# A minibinder against the helical face of a DUF2867 protein

A lone tryptophan marks this site, its broad indole set among helices rich in leucine and aromatic residues, with loops and strands alongside. The target is a DUF2867 domain-containing protein from Actinomycetes, possibly one domain of it, and the binder was a 64-residue design with two helices.

Target sequence: MSASADRFDRIDYRDTYSVALPEPMDAPAFCARILEAAPRWLEMLLSARDVVAGRLGFQTQERNYGRSVHLSVGGKFGPLVVRSIEADRVVCADSDPHLAFRAIFTTREGIAPRGSFTTEVQLNDTLGRAYFAVVKPFHRLIIPSLVSAPFPGKAVAE

Starting binder: EEEEEEELETLLKYAIDLFIFAAAAAFAIEENGGDGDRDEVREIVQHALYFAFEIFRRVRRRRR

This is the structural model for those sequences.
């Protein structure tokens, strides 16, 4: 099995939003802070999505989040599945034949600690490209707000 | 046939996701104090919903 099984053949879209951390923390803690600060309306929308998807015959696996988030490999946050958990990097991903994407939480320690959220997308055909074209403006609107929510500063585009 | 059913499931997922993104955009704008409250956001929401409805119609016709 190739060591690149979780690598994209190419990255068709990438962005990064970073924020100053008020204290050093590792990537799992950074990820957990963002998920725990997620607004209630977002949690309700994702729950509603899972109910609707189940009613339409899709496979769903809901997890109940309390306000204390537990990260585990294989855990789900909406469409994202946690693929790996390391001290400086948490990777979540989802894919289908038309597109693949992953969300990567990283932290950099030192005298000015920062957390970063990177989105990478591979677009495999016209349907995937059309879907992502519609999603992209929403992504660019929503993600900086979510990354900023638990921290005193605002996330900045890198 | 297995490939066709898998594609229909993917299309339905996309349609549902587009509805969710439209709702999320409305909430995110309100939470941020209206900084993104523009006619442009309304237009992208309308286009996303139109695309989702078209997907939904195609899937339902195929499943009948």
């Amino acid at each position: 099995m190739s060591a690149s099984a979780d690598r994209f053949d190419r990255i068709d879209y990438r962005d990064t939003y970073s924020v100053a951390l008020p204290e050093p923390m590792d990537a799992p803690a950074f990820c957990a802070r963002i998920l725990e600060a997620a607004p209630r309306w977002l949690e309700m929308l994702l729950s509603a999505r899972d109910v609707v998807a189940g009613r339409l015959g899709f496979q769903t696996q809901e997890r109940n989040y309390g306000r204390s988030v537990h990260l585990s490999v294989g855990g789900k946050f909406g469409p994202l599945v946690v693929r790996s958990i390391e001290a400086d990097r948490v990777v979540c991903a989802d894919s289908d034949p038309h597109l693949a994407f992953r969300a990567i939480f990283t932290t950099r320690e030192g005298i000015a600690p920062r957390g970063s959220f990177t989105t990478e997308v591979q677009l495999n055909d016209t349907l995937g490209r059309a879907y992502f074209a519609v999603v992209k403006p929403f992504h660019r609107l929503i993600i900086p707000s979510l990354v900023s929510a638990p921290f005193p500063g605002k996330a900045v585009a890198e | 046939e297995e490939e066709e059913e898998e594609e229909l499931e993917t299309l339905l997922k996309y349609a549902i996701d587009l509805f969710i993104f439209a709702a999320a955009a409305a909430f995110a704008i309100e939470e941020n104090g209206g900084d993104g409250d523009r006619d442009e956001v309304r237009e992208i929401v309308q286009h996303a919903l139109y695309f989702a409805f078209e997907i939904f119609r195609r899937v339902r016709r195929r499943r009948r």

Structures and outcomes alike were computed, and no assay stood behind any of them. Each design was made from the best so far, the baseline, and compared with it. Numbered positions belong to the binder, while names such as W41 belong to the target unless stated otherwise.

## The binder's helices and the target's helical face

Where K to E at position 13, Y to F at 14 and A to T at 48 were made, predicted affinity slipped. Neither this design nor the start could be placed reliably on the target, so contacts offered no explanation, and the start remained the baseline.

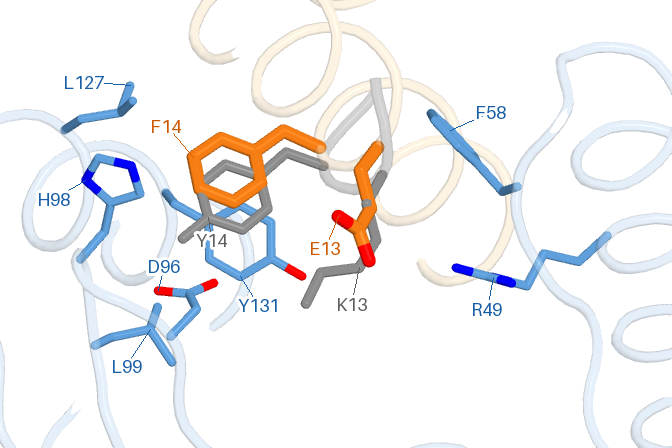
Y to F at 14 and K to E at 13 near target R49, F58 and D96, with old side chains gray, new ones orange and target residues blue. Throughout, dashed lines are the polar contacts of just the one model drawn; the text counts only contacts that most of the models share.

When I to D at position 16, A to V at 25 and A to I at 48 were introduced, the modelled complex was weaker. The binding mode remained uncertain, leaving no way to apportion blame, and the swaps were dropped.

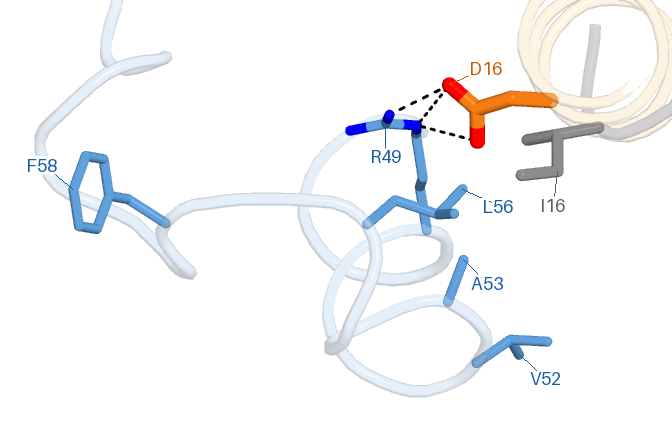
I to D at 16, with target R49, V52, A53, L56 and F58.

Under A to I at position 28 and I to N at 44, predicted binding was better. A well-defined complex emerged, with the isoleucine nestled among W41, L141, I142 and S145 and the asparagine against P137 and F138. A larger aliphatic side chain plausibly suited that mostly nonpolar patch, though either swap could have been responsible. Both entered the baseline.

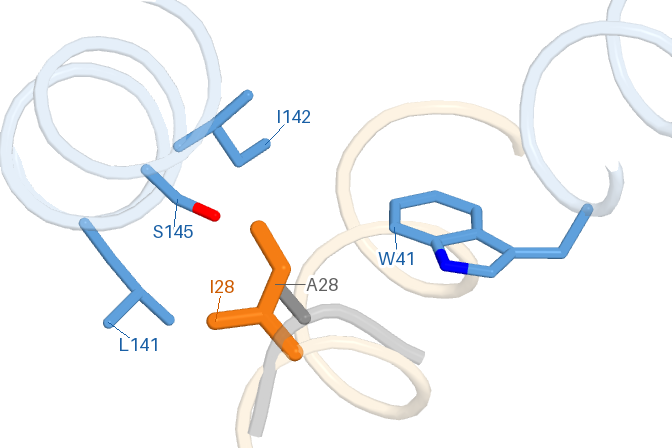
A to I at 28, with target W41, L141, I142 and S145.

## Around D96, F58 and F138

Against this baseline, Y to I at position 14, F to L at 21 and I to W at 29 sharply lowered predicted affinity. The tyrosine had hydrogen-bonded to D96 amid H98, L99, L127 and Y131, the phenylalanine had rested on V135 and F138, and the isoleucine on L141. Afterwards the binder had no dependable placement. Losing both rings or adding a bulky indole might have done it, and nothing was kept.

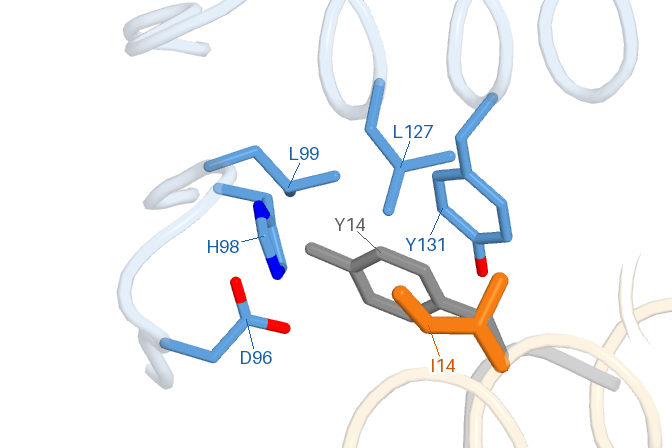
Y to I at 14, with target D96, H98, L99, L127 and Y131.

Applied alone, L to K at position 12 yielded a looser predicted binder and was discarded. Leucine had leaned on F58, whereas lysine made no lasting contact with the target. That exposed ring apparently preferred a nonpolar partner to a flexible, charged one.

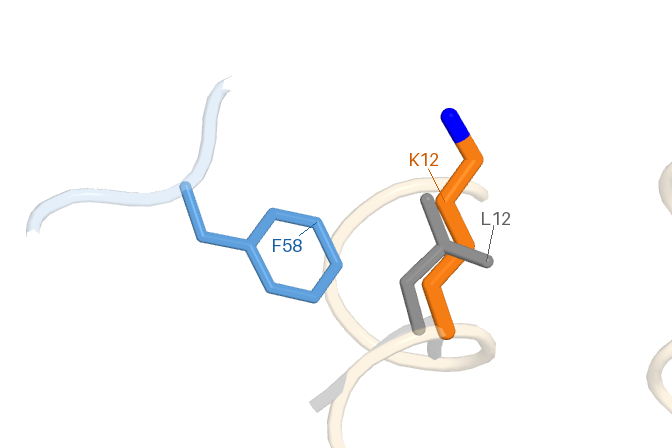
L to K at 12, with target F58.

The computed effect of Y to R at position 14 was detrimental, so tyrosine stayed. Arginine formed salt bridges with D94 and D96 and hydrogen-bonded to the backbone of Y131, but gave up H98 and L127. Among other shifts, the binder's D17 came close to the like-charged D94, and its L18 left Y131. The new ion pairs probably could not repay that repulsion and the lost ring contacts.

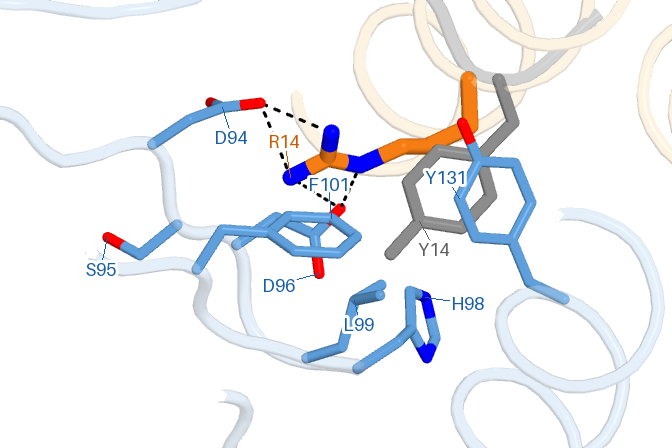
Y to R at 14, with target D94, D96, H98, L99 and Y131.

Where T to I at position 10 and F to Y at 21 were made, predicted affinity climbed, and both were carried forward. Isoleucine kept threonine's contact with D96 and reached P97 too. Tyrosine retained V135 and F138, although the binder's A22 lost F138. Extra nonpolar contact at the loop may have helped, but the swaps were not tested separately.

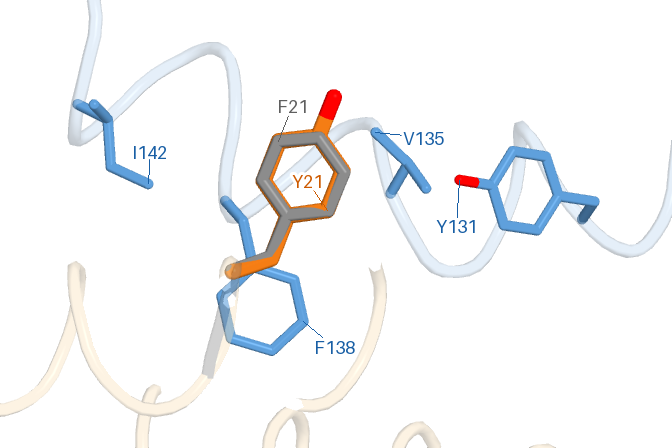
F to Y at 21, with target Y131, V135, F138 and I142.

When L to I at position 12 and V to D at 45 were introduced, the modelled complex was weaker, and both were dropped. Isoleucine lost F58 and merely grazed L56. Aspartate stayed against F138, putting a carboxylate beside a nonpolar ring. Either could have outweighed the gains nearby, including a hydrogen bond from the binder's N44 to the V134 backbone.

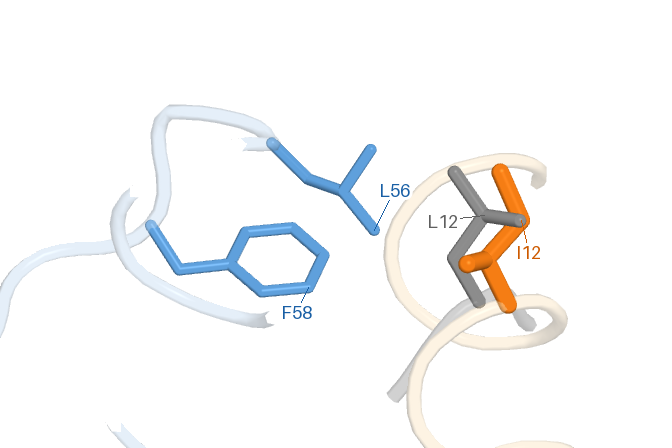
L to I at 12, with target L56 and F58.

## R49 and the aspartate beside it

Under K to N at position 13, predicted binding was better, and asparagine joined the baseline. Lysine had lain against F58, whereas asparagine hydrogen-bonded to R49. A neutral amide likely suited that arginine better than another positive charge did. The binder's I16 also reached R49, its A22 regained F138 and its F51 met L127, while its I10 let go of P97.

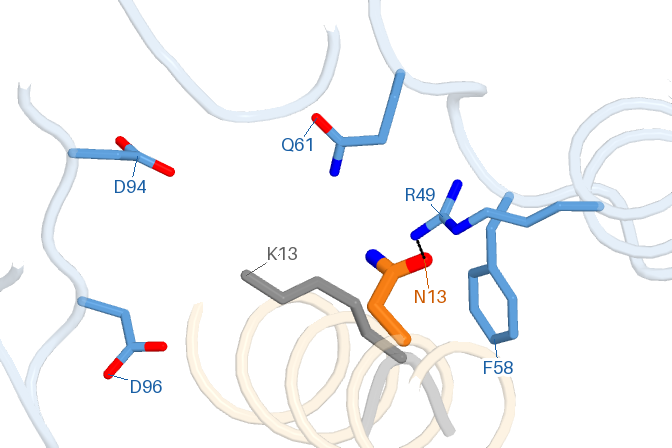
K to N at 13, with target R49, F58, Q61, D94 and D96.

Relative to that baseline, Y to F at position 14 lowered predicted affinity and was not retained. The ring still touched D96, H98, L127 and Y131, but the hydrogen bond to D96 was gone. Since only a hydroxyl had been removed, this was clean evidence that the bond contributed.

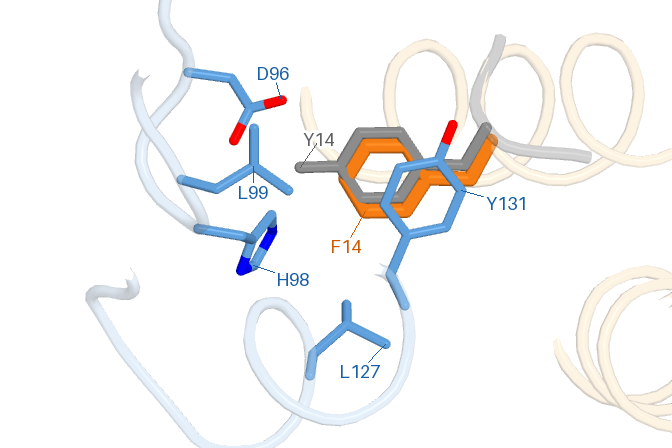
Y to F at 14, with target D96, H98, L99, L127 and Y131.

## From W41 to the F58 loop

Applied together, A to G at position 25, F to I at 27 and D to E at 39 yielded a tighter predicted binder, the new baseline. Alanine had contacted F138, while glycine only brushed F138, L141 and I142. Isoleucine kept W41 but lost L45, and position 39 stayed off the target. The binder's E31 also lost its hydrogen bond to W41. Smaller side chains may have eased crowding, but the contacts did not explain the gain.

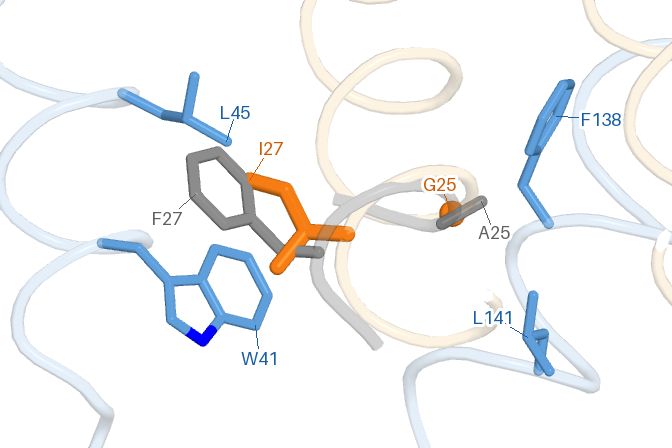
A to G at 25 and F to I at 27, with target W41, L45, F138 and L141.

The computed effect of L to I at position 11 with F to M at 56 was strongly detrimental, and neither was kept. Position 11 still met L127, position 56 made no persistent target contact either way, and the binder's E31 even recovered its bond to W41. The interface contacts left so large a drop unexplained.

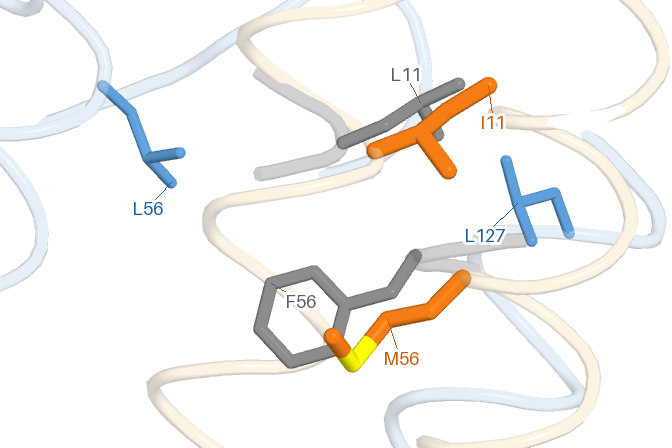
L to I at 11 and F to M at 56, with target L56 and L127.

Where E to L at position 9, L to F at 12 and I to M at 27 were made, predicted affinity fell steeply, and the baseline stood. Position 9 kept F58, position 27 kept W41, and the new phenylalanine spread from F58 onto A53 and L56. However, the binder's N13, which by then touched F58, lost it, and its I16 lost V52. The larger ring may have displaced its neighbours, though no design isolated it.

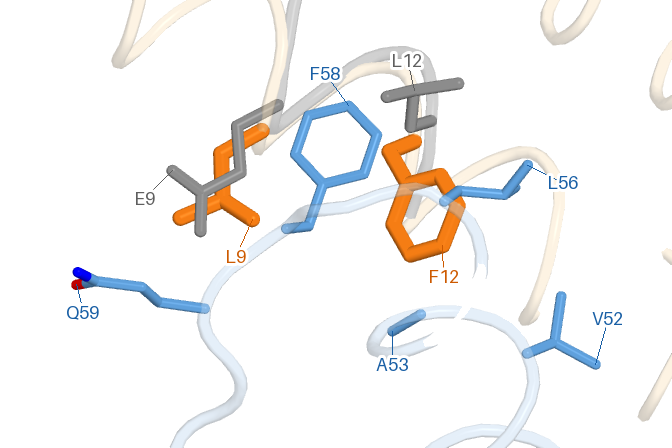
L to F at 12 and E to L at 9, with target V52, A53, L56, F58 and Q59.

## The surface between W41 and F138

When A to V at position 24 and E to F at 31 were introduced, the modelled complex was weaker, so both were dropped. Valine touched W41 and I142 as alanine had, and phenylalanine lost glutamate's faint contact with W41. The binder's Y21 and F51 gained contacts, but its I28 lost W41 and I142 and its A22 lost F138. Added bulk at 24 could have propped the helix away.

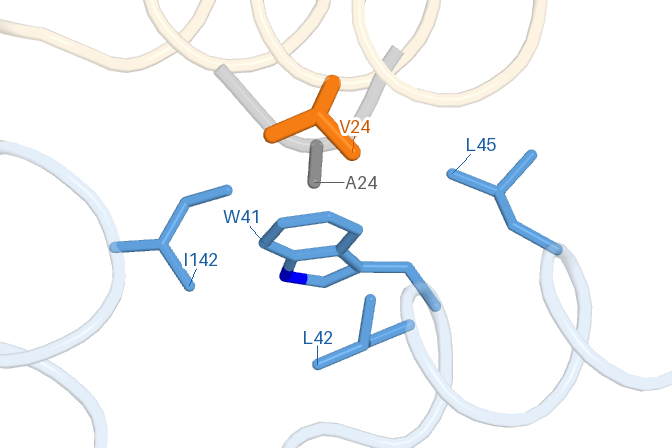
A to V at 24, with target W41, L42, L45 and I142.

Under Y to A at position 21, predicted binding was far worse, and tyrosine was retained. Alanine still touched F138 but could not reach V135. Farther along the helix, the binder's E7 lost H98, its N13 lost F58 and its I16 lost V52. The ring therefore seemed to help seat the whole helix.

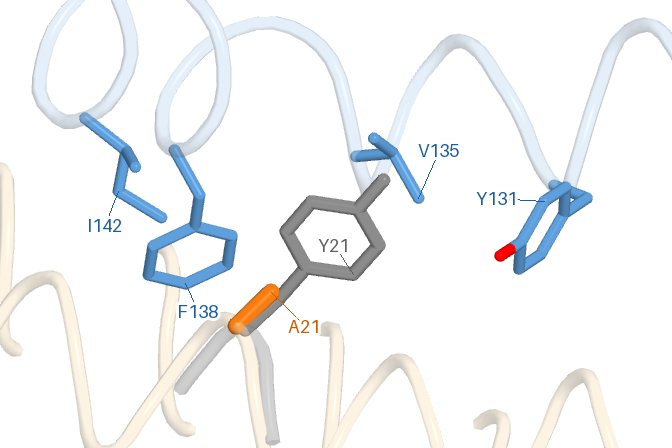
Y to A at 21, with target Y131, V135, F138 and I142.

Against the same baseline, I to A at position 29 and R to Q at 64 raised predicted affinity, and both were kept. Alanine only skimmed L141, where isoleucine had rested, and the terminal position 64 stayed clear of the target. The binder's E31 regained its hydrogen bond to W41, and its F51 reached V134. Less bulk may have let the helix settle, though removing a positive charge could also have counted.

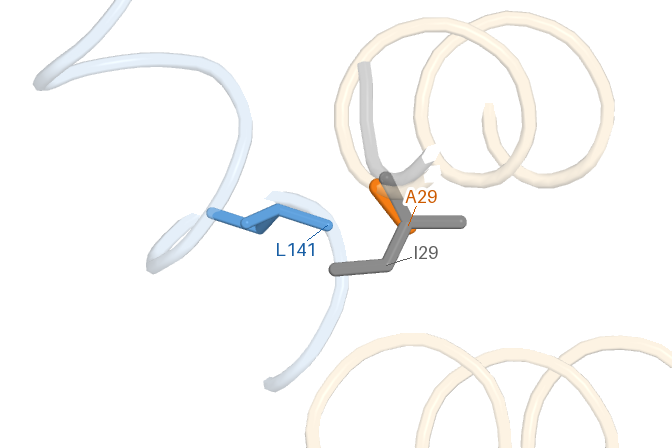
I to A at 29, with target L141.

## The interface as a whole

That last design was the best overall, with a confidently modelled interface and far better predicted binding than the start.

Final binder: EEEEEEELEILLNYAIDLFIYAAAGAIIAEENGGDGDREEVRENVQHALYFAFEIFRRVRRRRQ

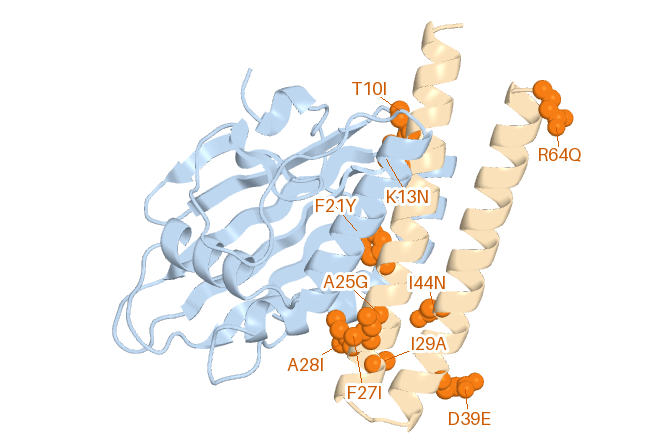
The final complex, with the target pale blue, the binder pale orange and side chains that differ from the start as orange spheres.

The predictions favored a long first helix carrying most of the interface. Single swaps supported leucine at position 12 against F58, a neutral amide at 13 for R49, tyrosine at 14 with its hydroxyl on D96, and an aromatic ring at 21 over V135 and F138.

With less direct support, they favored isoleucine at 28 among W41, L141 and I142, isoleucines at 10 and 27, and small residues at 24, 25 and 29. In the final model, aspartate at 17 formed a salt bridge with R49, glutamate at 31 hydrogen-bonded to W41, and the second helix covered F138 with positions 44, 45 and 48.

They disfavored positive charge at positions 12 to 14, removing the hydroxyl at 14 and cutting back the ring at 21. Extra bulk at 12, 24 or 29 and a carboxylate at 45 also looked unpromising, although each was tried only alongside other swaps.